Interviewer: The target is a bacterial DUF3788 family protein: MMQLLELRLMPYTACMDTEKAIQLLRDEKVFPSEDVLVGAAGTYYGVYREYVDLLLDRGISVDWRYYKDGRAWLGKAVKGTRTVCWLSLWEGFFRVSFYIAMRLRGEFGKLAINEELLDRAMRQPPVGKLLPIVVEVTGRQQAADLMEIVAFKLNFK

The starting minibinder is: NEELEKKIKEKQEIVEARKKRLEEAKKKFDEKVKAGELTPEKEKEISEMLSAIEKALAQAEAELKNGNVGFDLIQIRMAMDSAFDESGLQ

Computed backbone of the complex, before any changes:
Amino acid sequence: MMQLLELRLMPYTACMDTEKAIQLLRDEKVFPSEDVLVGAAGTYYGVYREYVDLLLDRGISVDWRYYKDGRAWLGKAVKGTRTVCWLSLWEGFFRVSFYIAMRLRGEFGKLAINEELLDRAMRQPPVGKLLPIVVEVTGRQQAADLMEIVAFKLNFK
Amino acid sequence: NEELEKKIKEKQEIVEARKKRLEEAKKKFDEKVKAGELTPEKEKEISEMLSAIEKALAQAEAELKNGNVGFDLIQIRMAMDSAFDESGLQ
């Protein structure tokens, strides 16, 4: 049985493995229109756009809102009432965050995706009874693996 | 330090708002239990999830009382959104 490692506060530096990572879209007054997203994402805009379009093909829409608790615009991806994932833009990559039930950790670990990506994505400490899955995307290889994670999220409850 | 006190107050307001959202979710959870809408397994799972979120918010509150602001509350929000959407407690 588990005495759980409980949900706990994460220091700014302990939440992420990337040192010196700089989050973008931090001006509350600047809504991330397509022009803003192109400028912020730069070289990875194409991969970001393809991912969002693939989400739309599956009925998953992305709603950008400014969140004071992180002082940034985040994209919340939803299908109906289900939160599928969260998007954030950073210098050099975009980040996709999923939360899955801890009981599914074993099943998630069996996904046929890049092993280094899987290992890194599963290093996050638990948040409640949820396992954060974090993917940092710079290219299409990672985006294809993302869609496997999306399918997993949609097929398991 | 006035900058520190401002940061503490801002995070305290966020924590209080999330505690209120958690209490609303608890009420919805109680209604679902009374209505017989949950299996025993789901009831236990959701109950433990709500307890874990409550503990995280209490930790944040304690850190703020000690003057510690070196943490980000966004991960708790993401977890709450995901968990409550999956459990019908939004």

Every structure and binding outcome here is computed, not measured.

Is the effect of binder mutations A79L and D85M on affinity positive, negative, or null?

Designer: Negative, by prediction, so the start remains the running best. Binder Ala79 sits against target Tyr99 and Val127, while binder Asp85 forms a salt bridge with target Lys76 and a hydrogen bond with Thr83. Crowding or lost charge could be responsible, but the variant cannot be placed reliably.

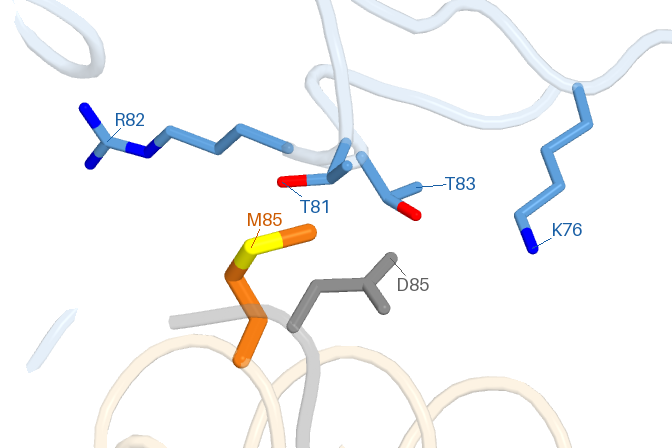
D85M is shown with the old side chain gray, the new one orange, and target Lys76, Thr81, Arg82 and Thr83 blue. Dashes in these pictures mark polar contacts in a single prediction; the text goes by what most predictions agree on, which may be fewer bonds.

Interviewer: Should I expect I14Y with Q75F to leave binding intact, or change it?

Designer: Expect a change for the worse. Binder Tyr14 keeps target Asp69 and adds Lys68, while binder position 75 leaves target Tyr99 and Val127 for Met16. Neither mutation can be blamed separately.

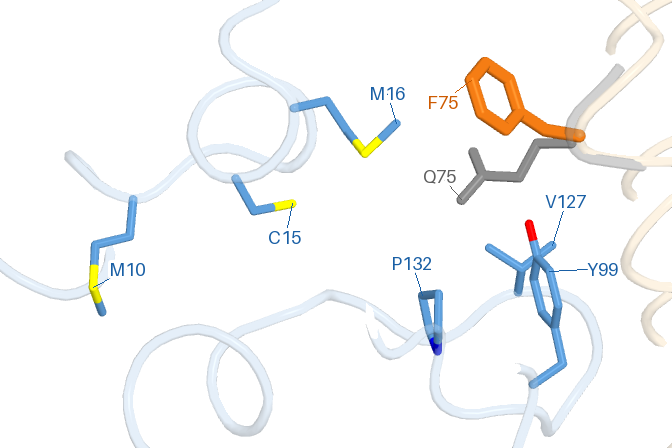
Q75F is shown with target Met16, Tyr99 and Val127.

Interviewer: Would ordering M78Q give me a better binder?

Designer: No, a far worse one is predicted, with no dependable pose. Met78, on binder helix 3, rests against target Trp86 and Tyr99. Those contacts alone don't explain why glutamine fares so badly.

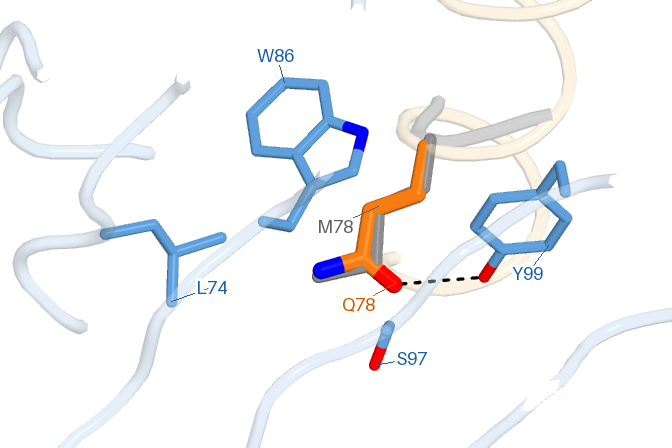
M78Q is shown with target Leu74, Trp86, Ser97 and Tyr99.

Interviewer: Would I74S disrupt binding?

Designer: Yes, predicted binding weakens, and the pose becomes uncertain. Binder Ile74 nestles against target Tyr67, Asp69 and Leu74, a surface that small, polar serine probably covers poorly.

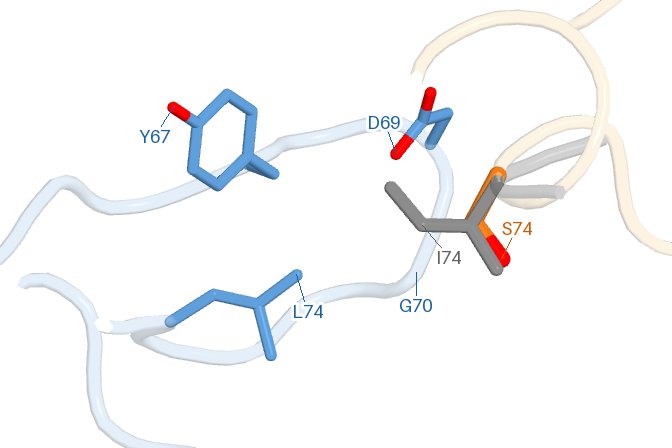
I74S is shown with target Tyr67, Asp69 and Leu74.

Interviewer: Does Q59P with M78F undermine what the running best does well?

Designer: Yes, it is predicted to, leaving no clear placement. Binder Gln59 only grazes target Leu7, Arg8 and Leu9, but proline could distort helix 2. Rigid phenylalanine might also fit poorly against target Trp86 and Tyr99.

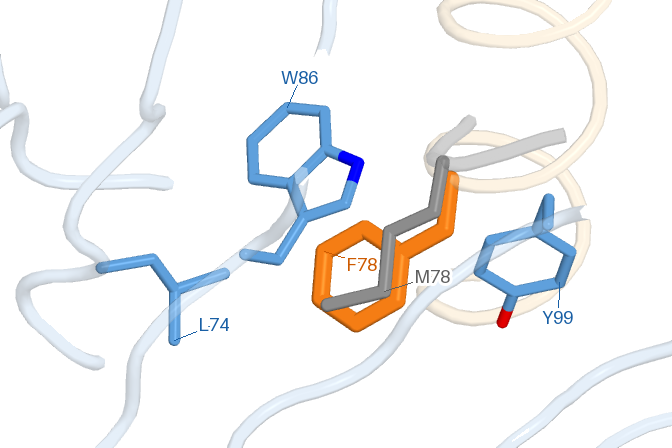
M78F is shown with target Leu74, Trp86 and Tyr99.

Interviewer: Is the effect of I14V with E45L positive, negative, or null?

Designer: Strongly negative in the model, with no trustworthy pose. Binder Ile14 touches target Asp69, and binder Glu45 pairs with target Arg103. Valine has less reach and leucine cannot form a salt bridge, so either could contribute.

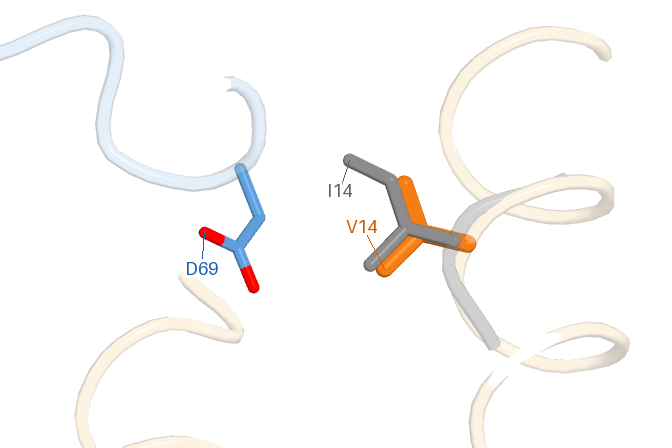
I14V is shown with target Asp69.

Interviewer: Should D85E leave binding intact, or change it?

Designer: Predicted binding changes for the worse. Binder Glu85 keeps the bonds to target Lys76 and Thr83 but loses contact with Thr81, and binder Asp81 loses its own bridge to target Lys76. The extra length may disturb how these acids share the lysine.

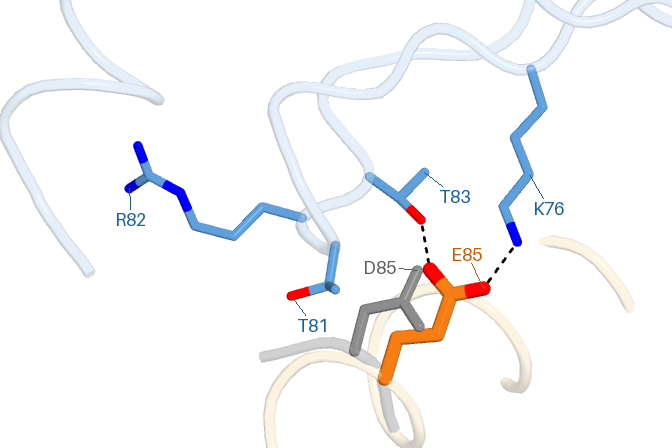
D85E is shown with target Lys76, Thr81 and Thr83.

Interviewer: Would D72V give me a better binder than I have now?

Designer: No, a much worse one by prediction, with its placement unresolved. Asp72, in the binder loop before helix 3, touches target Tyr12. Aspartate often stabilizes helix starts, so valine may upset the local shape.

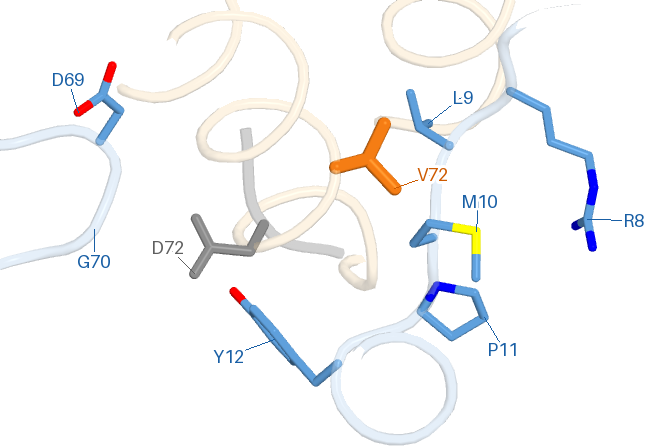
D72V is laid onto the earlier design's pose, with target Leu9, Tyr12 and Asp69.

Interviewer: Would R18Y with M78Q disrupt binding?

Designer: No, it greatly enhances predicted binding, and both mutations enter the running best. On binder helix 1, Tyr18 replaces arginine's salt bridge to target Asp69 with a hydrogen bond. Binder Gln78 keeps methionine's contacts with target Trp86 and Tyr99, and its amide adds a hydrogen bond to that tyrosine. Binder Ile74 shifts from target Tyr67 and Leu74 toward Gly70.

Since M78Q alone does badly, glutamine apparently depends on Tyr18, perhaps through altered seating of the binder. What R18Y does alone is unknown.

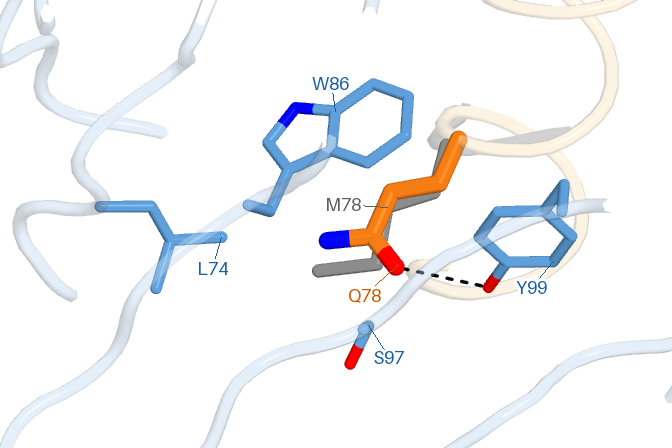
M78Q is shown in this variant with target Trp86 and Tyr99.

Interviewer: Does Q59V with A79M undermine the new running best?

Designer: Yes, severely, the model says. Binder position 59 loses target Leu7, and binder position 79 keeps target Val127 but loses Tyr99, despite gains elsewhere. Alanine may suit this spot by being small, though neither larger replacement appears alone.

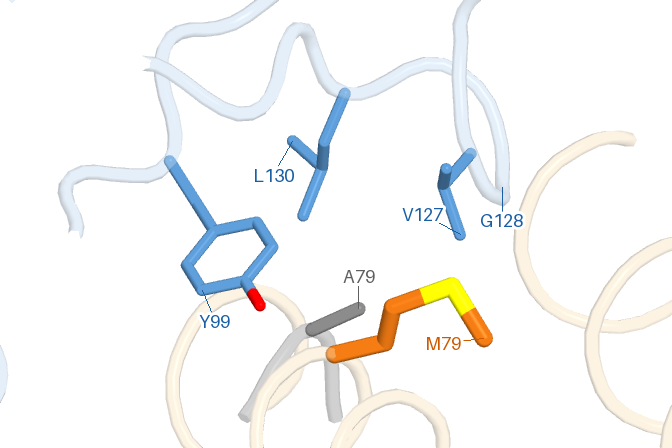
A79M is shown with target Tyr99 and Val127.

Interviewer: Is the effect of M80E with Q90E positive, negative, or null?

Designer: Sharply negative, as computed. Binder Met80 has no persistent target contact, binder Gln90 only brushes target Thr81, and neither glutamate engages steadily. The harm may be indirect: binder Gln75 and Arg77 lose packing against target Val127 and Asp69, respectively.

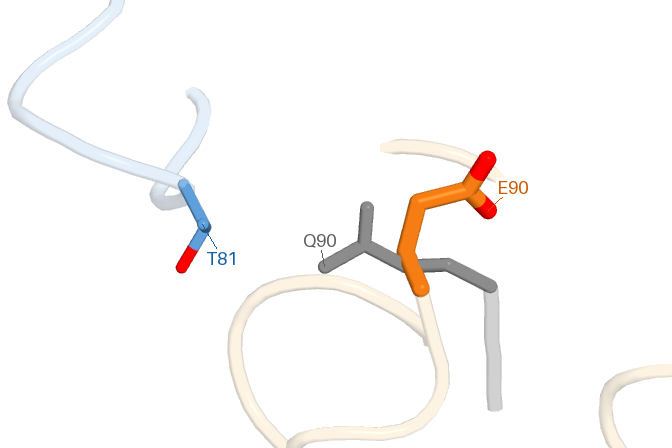
Q90E is shown with target Thr81.

Interviewer: Should I expect D81R to preserve binding, or change it?

Designer: Expect a large change for the worse, with no reliable pose. Binder Asp81 lies against target Trp86 and pairs with Lys76. Arginine reverses the charge and probably repels that lysine.

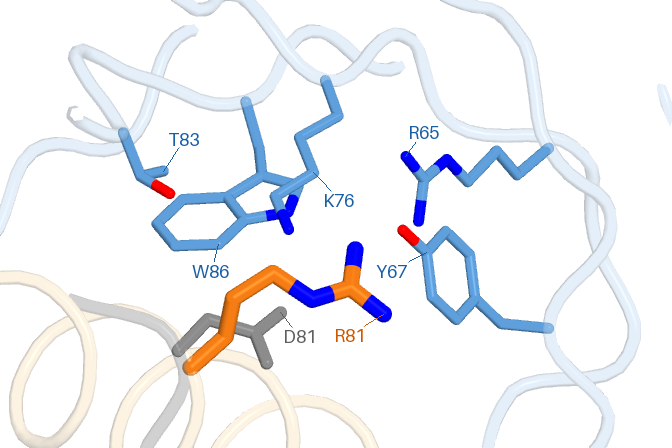
D81R is laid onto the earlier design's pose, with target Lys76 and Trp86.

Interviewer: Would ordering D81E give me a better binder?

Designer: No, a roughly equivalent one is predicted, so the binder keeps Asp81. Glutamate preserves the bridge to target Lys76 and the contact with Trp86, suggesting that charge matters more than length here.

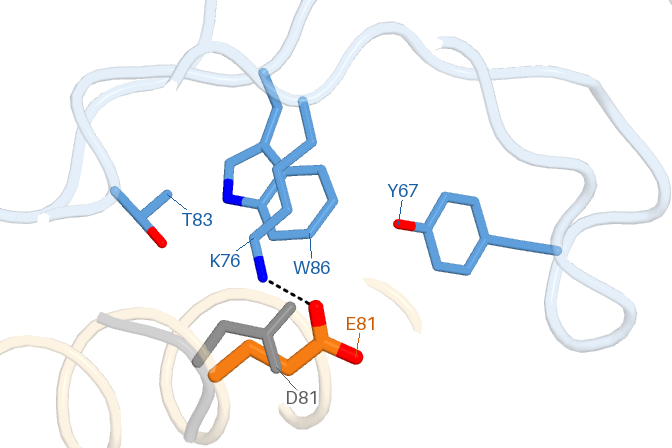
D81E is shown with target Lys76 and Trp86.

Interviewer: Would F71W with Q78S disrupt binding?

Designer: Yes, modelled binding is badly disrupted and the placement is uncertain. Serine is probably too short to reproduce binder Gln78's contacts with target Trp86 and Tyr99. Binder Phe71 only skims target Met10, but a bulkier ring in that loop could also hurt.

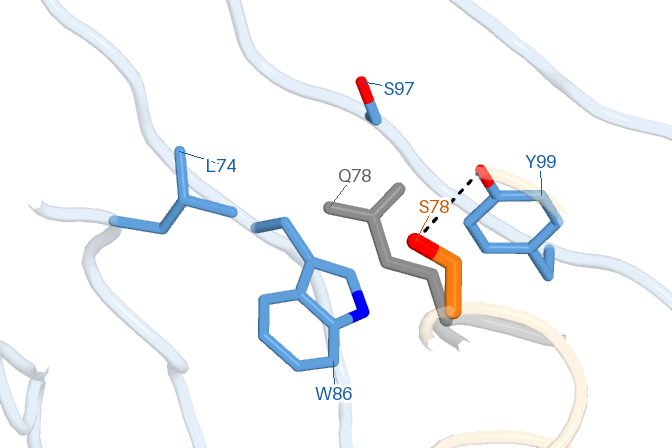
Q78S is shown with target Trp86 and Tyr99.

Interviewer: Does I14R with D85Q undermine the running best?

Designer: Yes, heavily, by prediction. Binder Ile14 contacts target Asp69, and binder Asp85 hydrogen-bonds to target Thr83. Longer side chains may fit these spots poorly, but without a credible pose the cause stays open.

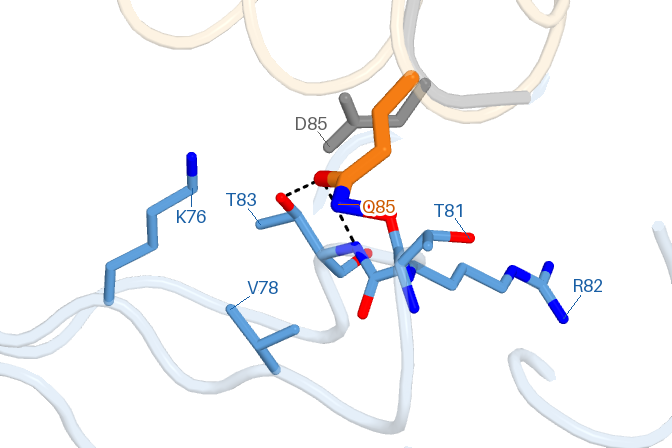
D85Q is shown with target Lys76 and Thr83.

Interviewer: Is the effect of A56L on affinity positive, negative, or null?

Designer: Positive in the prediction, so it joins the running best. Ala56, on binder helix 2, hardly reaches target Leu9, whereas leucine settles against target Val127. The larger hydrophobic side chain probably fills space that alanine leaves open.

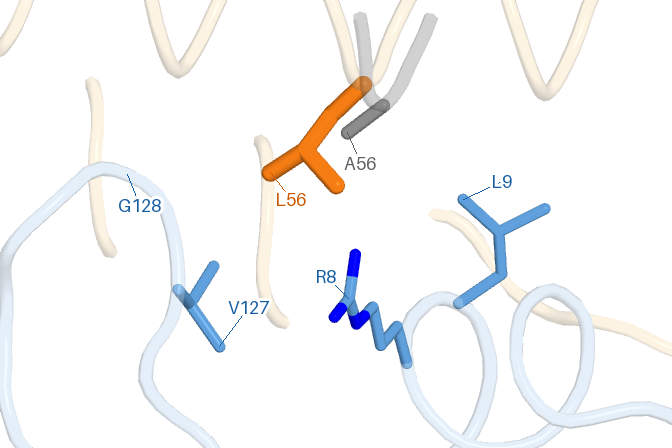
A56L is shown with target Leu9 and Val127.

Interviewer: Which design is best overall?

Designer: The one carrying R18Y, A56L and M78Q, which has a confidently modelled interface and is predicted to bind far better than the start: NEELEKKIKEKQEIVEAYKKRLEEAKKKFDEKVKAGELTPEKEKEISEMLSAIEKLLAQAEAELKNGNVGFDLIQIRQAMDSAFDESGLQ

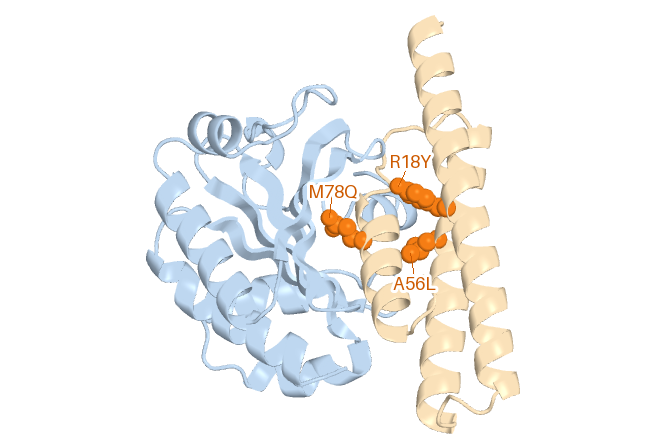
The final complex is shown with the target pale blue, the binder pale orange, and the side chains changed by R18Y, A56L and M78Q as orange spheres.

Interviewer: What does this target want from a binder?

Designer: The predictions favor an interface centered on binder helix 3. Its Gln78 meets target Trp86 and Tyr99, but is favored only alongside binder Tyr18, which hydrogen-bonds to target Asp69. Hydrophobic binder residues surround that center: Ile74 against target Asp69 and Gly70, Leu56 against target Val127, and small Ala79 against target Tyr99 and Val127.

They also favor acids facing the target's basic residues. Target Lys76 pairs with binder position 81, where either acid serves, and position 85, where aspartate is preferred. Binder Glu86 bridges to target Arg82 and Lys153, and binder Glu45 to target Arg103, though neither is varied alone.

In the binder, the predictions argue against arginine at 81, serine at 74 and valine at 72. Less certainly, because those mutations come paired with others, they discourage bulk at 79, a short side chain at 78, proline in helix 2, and added acids at 80 and 90.